Side-chain swaps in a minibinder against a Salmonella nucleoside phosphorylase

The starting design was a 64-residue minibinder that laid two helices and its C-terminal tail against a surface made mostly of strands. Its target was the pyrimidine/purine nucleoside phosphorylase of Salmonella typhimurium. All structures and binding effects here were computed, not measured.

Target sequence: MLQSNEYFSGKVKSIGFTSSSTGRASVGVMAEGEYTFGTAEPEEMTVVSGALKVLLPGTVEWKVYTAGEVFNVPGHSEFHLQVAEPASYLCRYL

Starting binder: NQNNQGLSGEEQLEREMKRQMAEAQRRLEMLTALHKANPGSRRIRRAARAAFRYLRQFYYYYPI

Structure prediction before any mutation:
């Protein structure tokens, strides 16, 4: 079953799914903006298009991730994003 | 009774949770903007952190 979600008044939208190749996952798009998201399970975030500027928990330096690059977020935590123009991602829940 | 014959009790709870999540997100956006405008205010920083803690519980049900 595909599960449609939206966040921050529609500025972030995702479709959740499960498949043999990904396990539990979502694909989404973030419009320009600044966001803070929480995690329950650990997450593997892959940028599909555009760029995400990310501040990970326990760090003080923002890093920019572009298409094909991957970052991981611990479970029961949070991460901060700055998005300069629409960007897309794949999230796998670990 | 309202016209909710098409919604089960579970569906009504989901609608309410998503409504509460959207409100919590709006509040966090507002307090984040206020914190940026007032970086020295401990009161605003604490309010923003509390708003995020409240919002975080919803990500258990609605992860991005």
């Amino acid at each position: 079953m595909l599960q449609s979600n939206e966040y921050f008044s529609g500025k972030v939208k995702s479709i959740g799914f499960t498949s043999s190749s990904t396990g539990r996952a979502s694909v989404g798009v973030m419009a320009e903006g600044e966001y803070t998201f929480g995690t329950a399970e650990p997450e593997e975030m892959t940028v599909v298009s555009g760029a995400l500027k990310v501040l990970l928990p326990g760090t003080v330096e923002w890093k920019v991730y572009t298409a094909g690059e991957v970052f991981n977020v611990p479970g029961h935590s949070e991460f901060h994003l700055q998005v300069a123009e629409p960007a897309s991602y794949l999230c796998r829940y670990l | 009774n309202q016209n909710n014959q098409g919604l089960s009790g579970e569906e009504q709870l989901e609608r309410e949770m998503k409504r509460q999540m959207a409100e919590a997100q709006r509040r966090l956006e507002m307090l984040t903007a206020l914190h940026k405008a007032n970086p020295g205010s401990r009161r605003i920083r604490r309010a923003a952190r509390a708003a995020f803690r409240y919002l975080r519980q919803f990500y258990y049900y609605y992860p991005i």

On the binder's first helix, Met21, Gln25 and Glu29 covered the target's Tyr7 and Phe8. On the second, Phe52 and Tyr59 lay along target residues Thr36 to Gly38. The tail, Tyr62 to Ile64, combined packing with backbone hydrogen bonds. Each variant was made from the best design so far, the baseline.

Variant 1 was Q25L/K36R/P63H. Gln25 had touched the target's Tyr7 and Phe8, Lys36 had paired with its Glu34, and Pro63 had rested on its Tyr93. With these swaps, the target was predicted to be held more weakly. No reliable pose emerged, so the loss could not be traced to a particular contact.

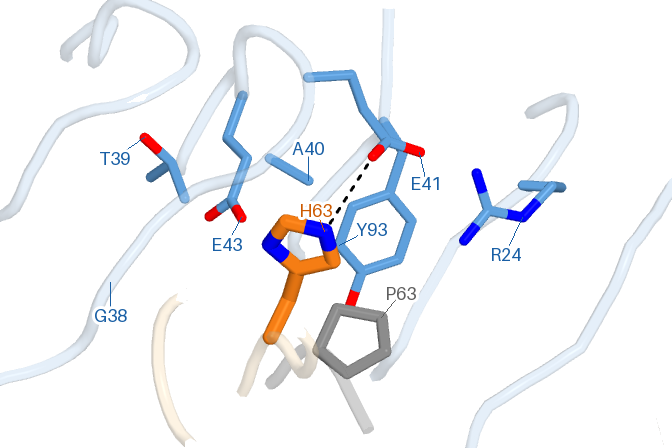
P63H near target Glu43 and Tyr93, with the old side chain gray, the new one orange and target residues blue. The close-ups each come from a single predicted structure, whose polar contacts are dashed; the text counts only contacts that most of the models share.

Variant 2 was Q25E/R56A/Y62F. Gln25 had hydrogen-bonded to the backbone of target Phe8, Arg56 had formed a salt bridge with target Glu78, and the Tyr62 backbone had bonded to target Tyr7. The model expected binding to rise sharply, and this became the baseline. Glu25 kept the glutamine's contacts, Ala56 made no steady contact, and Phe62 added packing on target Asn5. Binder Lys18 gained a hydrogen bond to that asparagine, while Ile64 lost target Ser14 and Met45. The Arg56 salt bridge was apparently dispensable, but no single swap could be given the credit.

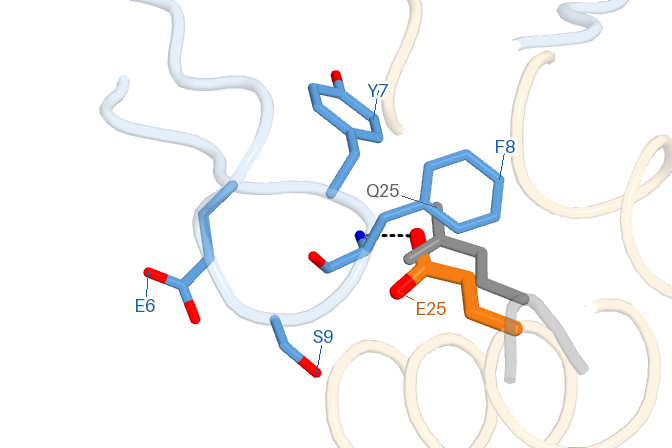
Q25E beside target Tyr7 and Phe8.

Variant 3, E29W/F62M, replaced a glutamate that touched target Phe8 and paired with target Lys11, along with the ring lying on target Asn5. Predicted affinity dropped far below the baseline, and the binder could not be placed with confidence. Tryptophan cannot form a salt bridge, which may have mattered, though the methionine could share the blame.

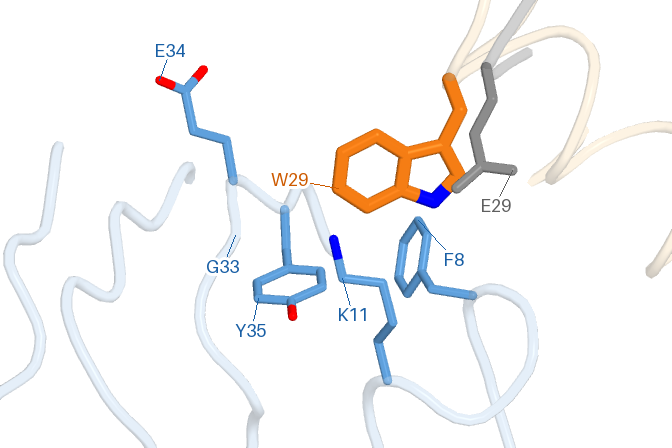
E29W with target Phe8, Lys11 and Glu34.

Variant 4 was E25L alone, at the position that packed against target Tyr7 and Phe8 and bonded to the latter's backbone. It was expected to fall far short of the baseline in binding. Its pose was uncertain. Glutamine and glutamate can both hydrogen-bond through their side chains and leucine cannot, so that polar link was probably important.

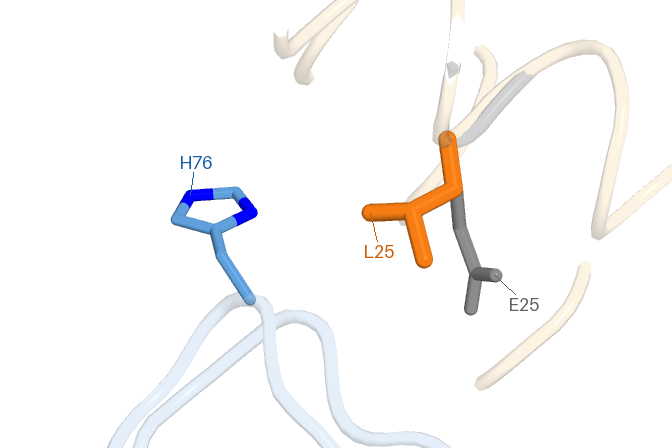
E25L near target His76, with the old binder overlaid on the new pose.

Variant 5, K18R, changed a first-helix lysine that hydrogen-bonded to the target's Asn5 and Ser4 backbone. Next to the baseline, it was predicted to bind about equally well, and it was not kept. Arg18 held only Asn5, and binder Phe62 lost its packing there. Meanwhile, binder Arg26 bonded to target Ser9, and the Ile64 backbone to target Ser14. The gains and losses may have cancelled.

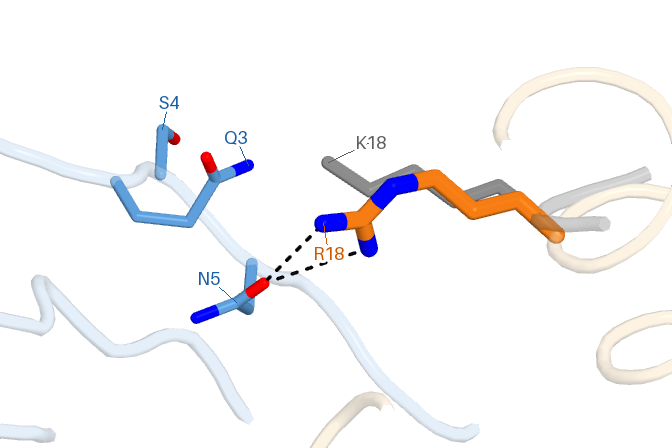
K18R beside target Gln3, Ser4 and Asn5.

Variant 6, Y60A, removed a second-helix ring that leaned on target Ala40. With this swap, the modelled hold on the target was slightly tighter, and it was carried forward. Ala60 only grazed Ala40. The ring evidently contributed little, although the contacts did not explain the gain.

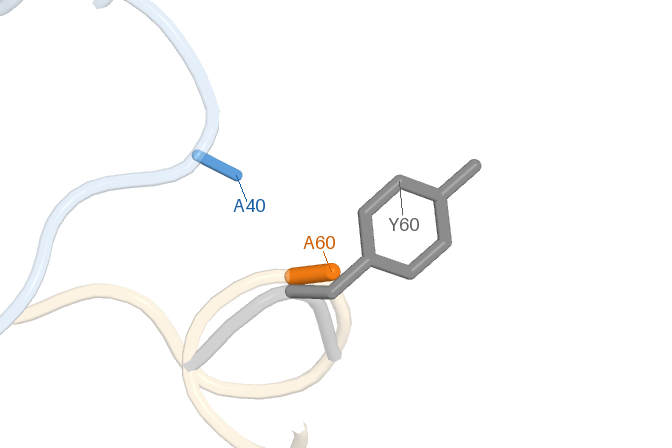
Y60A next to target Ala40.

Variant 7 was M21I/I64F. Both old residues had packed against target Tyr7, and Ile64 also against target Phe37 and Tyr89. The model expected binding to fall steeply and gave no dependable pose. A rigid ring may have been too bulky for the tail's site, or a beta-branched isoleucine may have lacked methionine's reach.

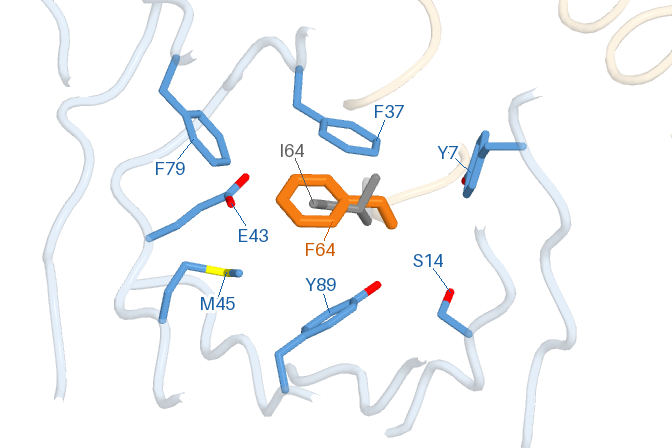
I64F among target Tyr7, Phe37, Met45 and Tyr89.

Variant 8, A60Y/F62Y, restored the starting tyrosines where alanine skimmed target Ala40 and phenylalanine met target Asn5. Computed affinity was lower than the baseline's. Both tyrosines packed on those same partners, and binder Phe52 added target Gly38, so the contacts offered no clear cause. Since position 60 alone had only a slight effect, position 62 probably preferred a ring without the hydroxyl.

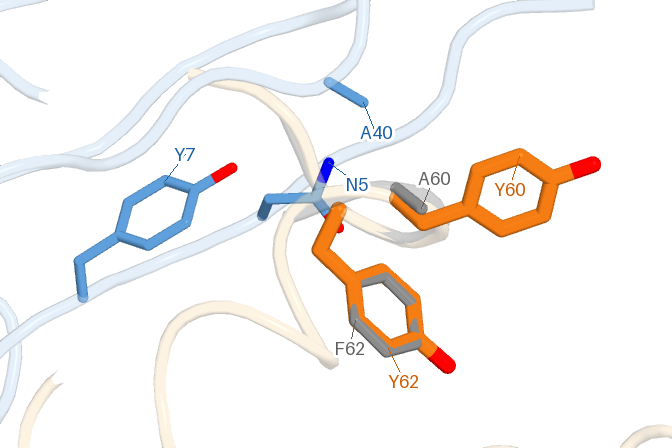
A60Y/F62Y with target Asn5, Tyr7 and Ala40.

Variant 9, E16R/L28F, changed two first-helix residues that had no lasting contact with the target. It was expected to surpass the baseline in binding, and both swaps were kept. Arg16 still had no steady partner, but Phe28 reached target Thr36. The larger ring plausibly extended the packed surface, though an effect of the charge reversal could not be excluded.

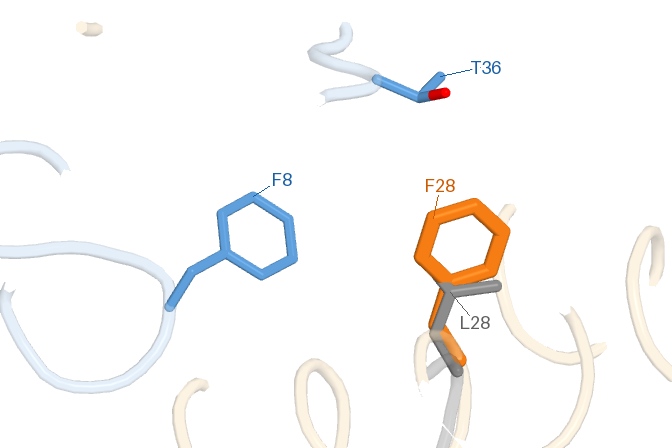
L28F with target Phe8 and Thr36.

Variant 10 was M21L/E25V/P63F. Met21 and Glu25 had lain against target Tyr7, Glu25 had bonded to target Phe8, and the Pro63 backbone had bonded to target Tyr7 and Tyr93. Compared with the baseline, it was predicted to bind far worse. No trustworthy pose was found. Valine, like leucine, could not supply the hydrogen bond at position 25, and losing proline may also have loosened the tail.

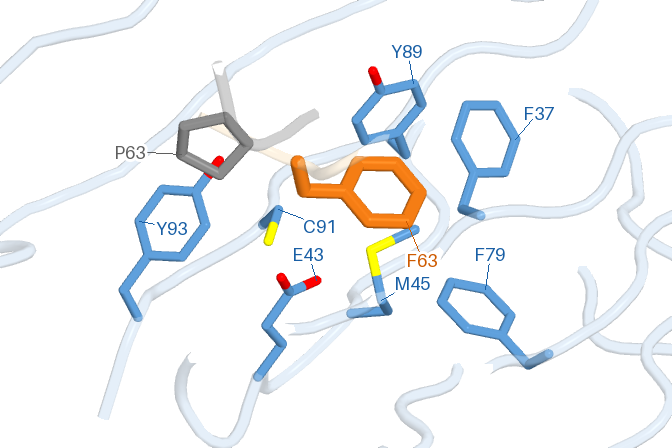
P63F near target Phe37, Tyr89 and Tyr93.

Variant 11, E25M/E29W/F62Y, replaced both glutamates that touched target Phe8, plus the ring on target Asn5. With these swaps, the target was expected to be held much more weakly. The binder's placement was again doubtful. Losing the side chains that bonded to the target's Phe8 backbone and Lys11 was a likely cause, and each of the three positions had figured in an earlier predicted loss.

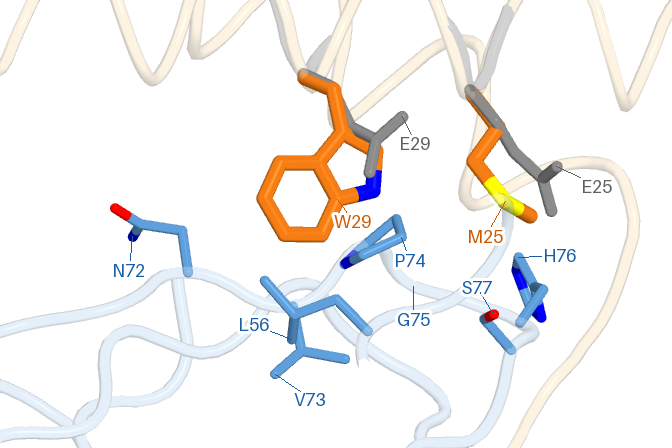
E25M/E29W near target Asn72 to Ser77, with the old binder overlaid on the new pose.

Variant 12 was F52H/F62Y/I64V. Phe52 had covered the target's Thr36, Phe37 and Glu78, Phe62 its Asn5, and Ile64 its Tyr7 and Phe37. Predicted affinity was greatly diminished from the baseline. His52 hydrogen-bonded to Glu78 but left Phe37, and Tyr62 left Asn5. Val64 kept its packing partners, though one backbone bond moved from target Tyr89 to Tyr93. A bond from binder Glu14 to target Gln3 also disappeared. The new polar contact seemingly could not pay for the reduced packing.

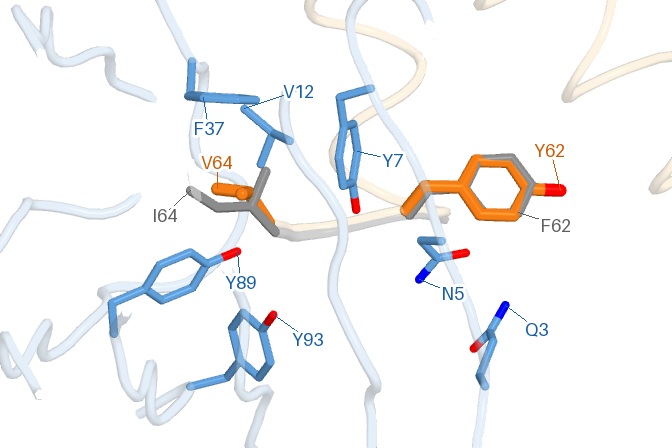
F62Y/I64V with target Asn5, Tyr7, Phe37 and Tyr93.

Variant 13 was K18Y/F52N/Y59N. Lys18 had bonded to target Ser4 and Asn5, while Phe52 and Tyr59 had both pressed on target Phe37. The model expected binding to fall a long way. Tyr18 merely brushed target Glu6. Asn52 and Asn59 hydrogen-bonded to target Thr36 and Thr39 respectively, but neither reached Phe37, and the Pro63 backbone lost its bond to target Tyr93. Small amides were probably poor substitutes for rings here, despite new packing from binder Phe28, Leu55 and Phe62.

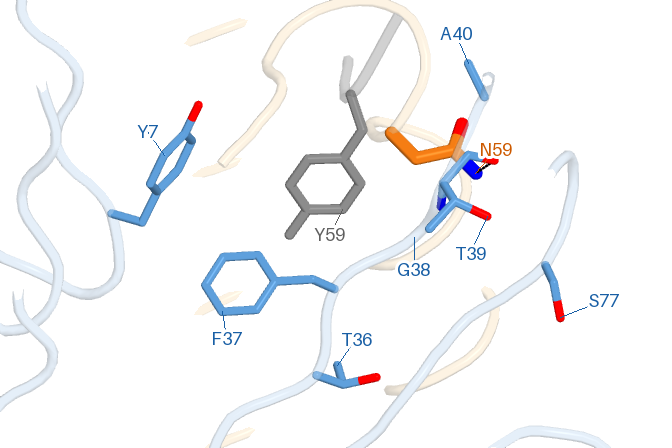
Y59N beside target Tyr7, Phe37, Gly38 and Thr39.

Variant 14, F52T/F62N, replaced the ring spanning target Thr36, Phe37 and Glu78 and the ring on target Asn5. It was expected to trail the baseline in binding by a wide margin. Thr52 kept only Thr36. Asn62 retained its backbone bond and packed on target Tyr7 instead, while binder Glu14 and Lys18 lost their hydrogen bonds. Every replacement of Phe52 had given up target Phe37, suggesting that this contact mattered, although none was tested alone.

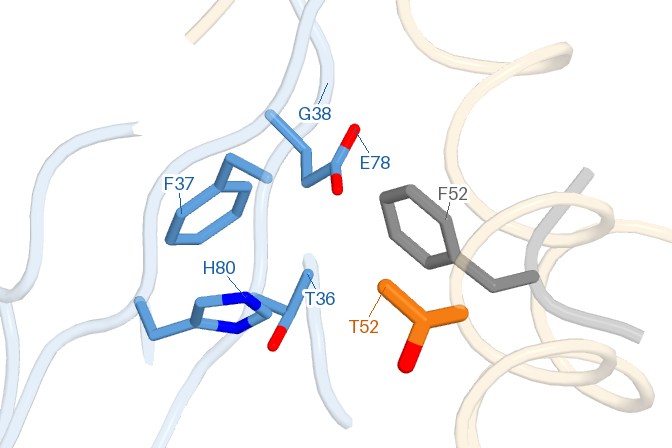
F52T with target Thr36, Phe37 and Glu78.

The best design overall was variant 9, which carried E16R/Q25E/L28F/R56A/Y60A/Y62F and was predicted to bind far better than the start.

Final binder: NQNNQGLSGEEQLERRMKRQMAEAERRFEMLTALHKANPGSRRIRRAARAAFRYLAQFYAYFPI

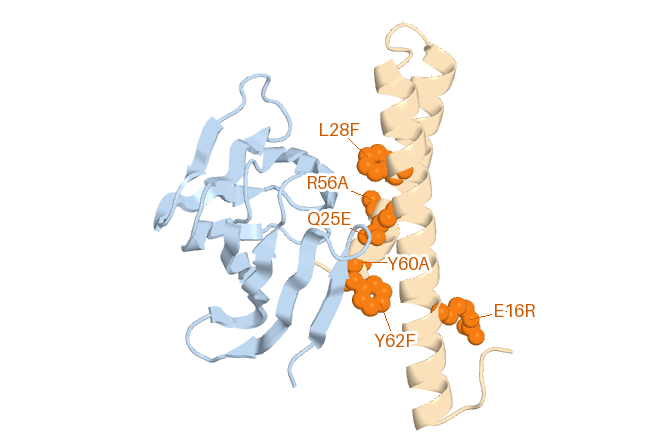
The final complex, with the target pale blue, the binder pale orange and side chains that differ from the start as orange spheres.

The predictions favored a binder that covered the target's Tyr7, Phe8 and Phe37 with large side chains, including Met21, Phe52, Leu55, Tyr59 and Ile64, probably helped by Phe28 on target Thr36. Around that patch, they favored a hydrogen-bonding residue at binder position 25 for the Phe8 backbone, the clearest requirement from a single swap. The best design also kept Glu29 opposite target Lys11 and Lys36 opposite target Glu34, while lysine or arginine served at position 18. The tail did best as Phe62, Pro63 and Ile64, with its backbone bonded to the target, and alanine sufficed at positions 56 and 60. The predictions argued against a nonpolar residue at 25 and, less certainly because the swaps came in groups, against tryptophan at 29, smaller polar residues at 52 or 59, and aromatic rings at 63 or 64.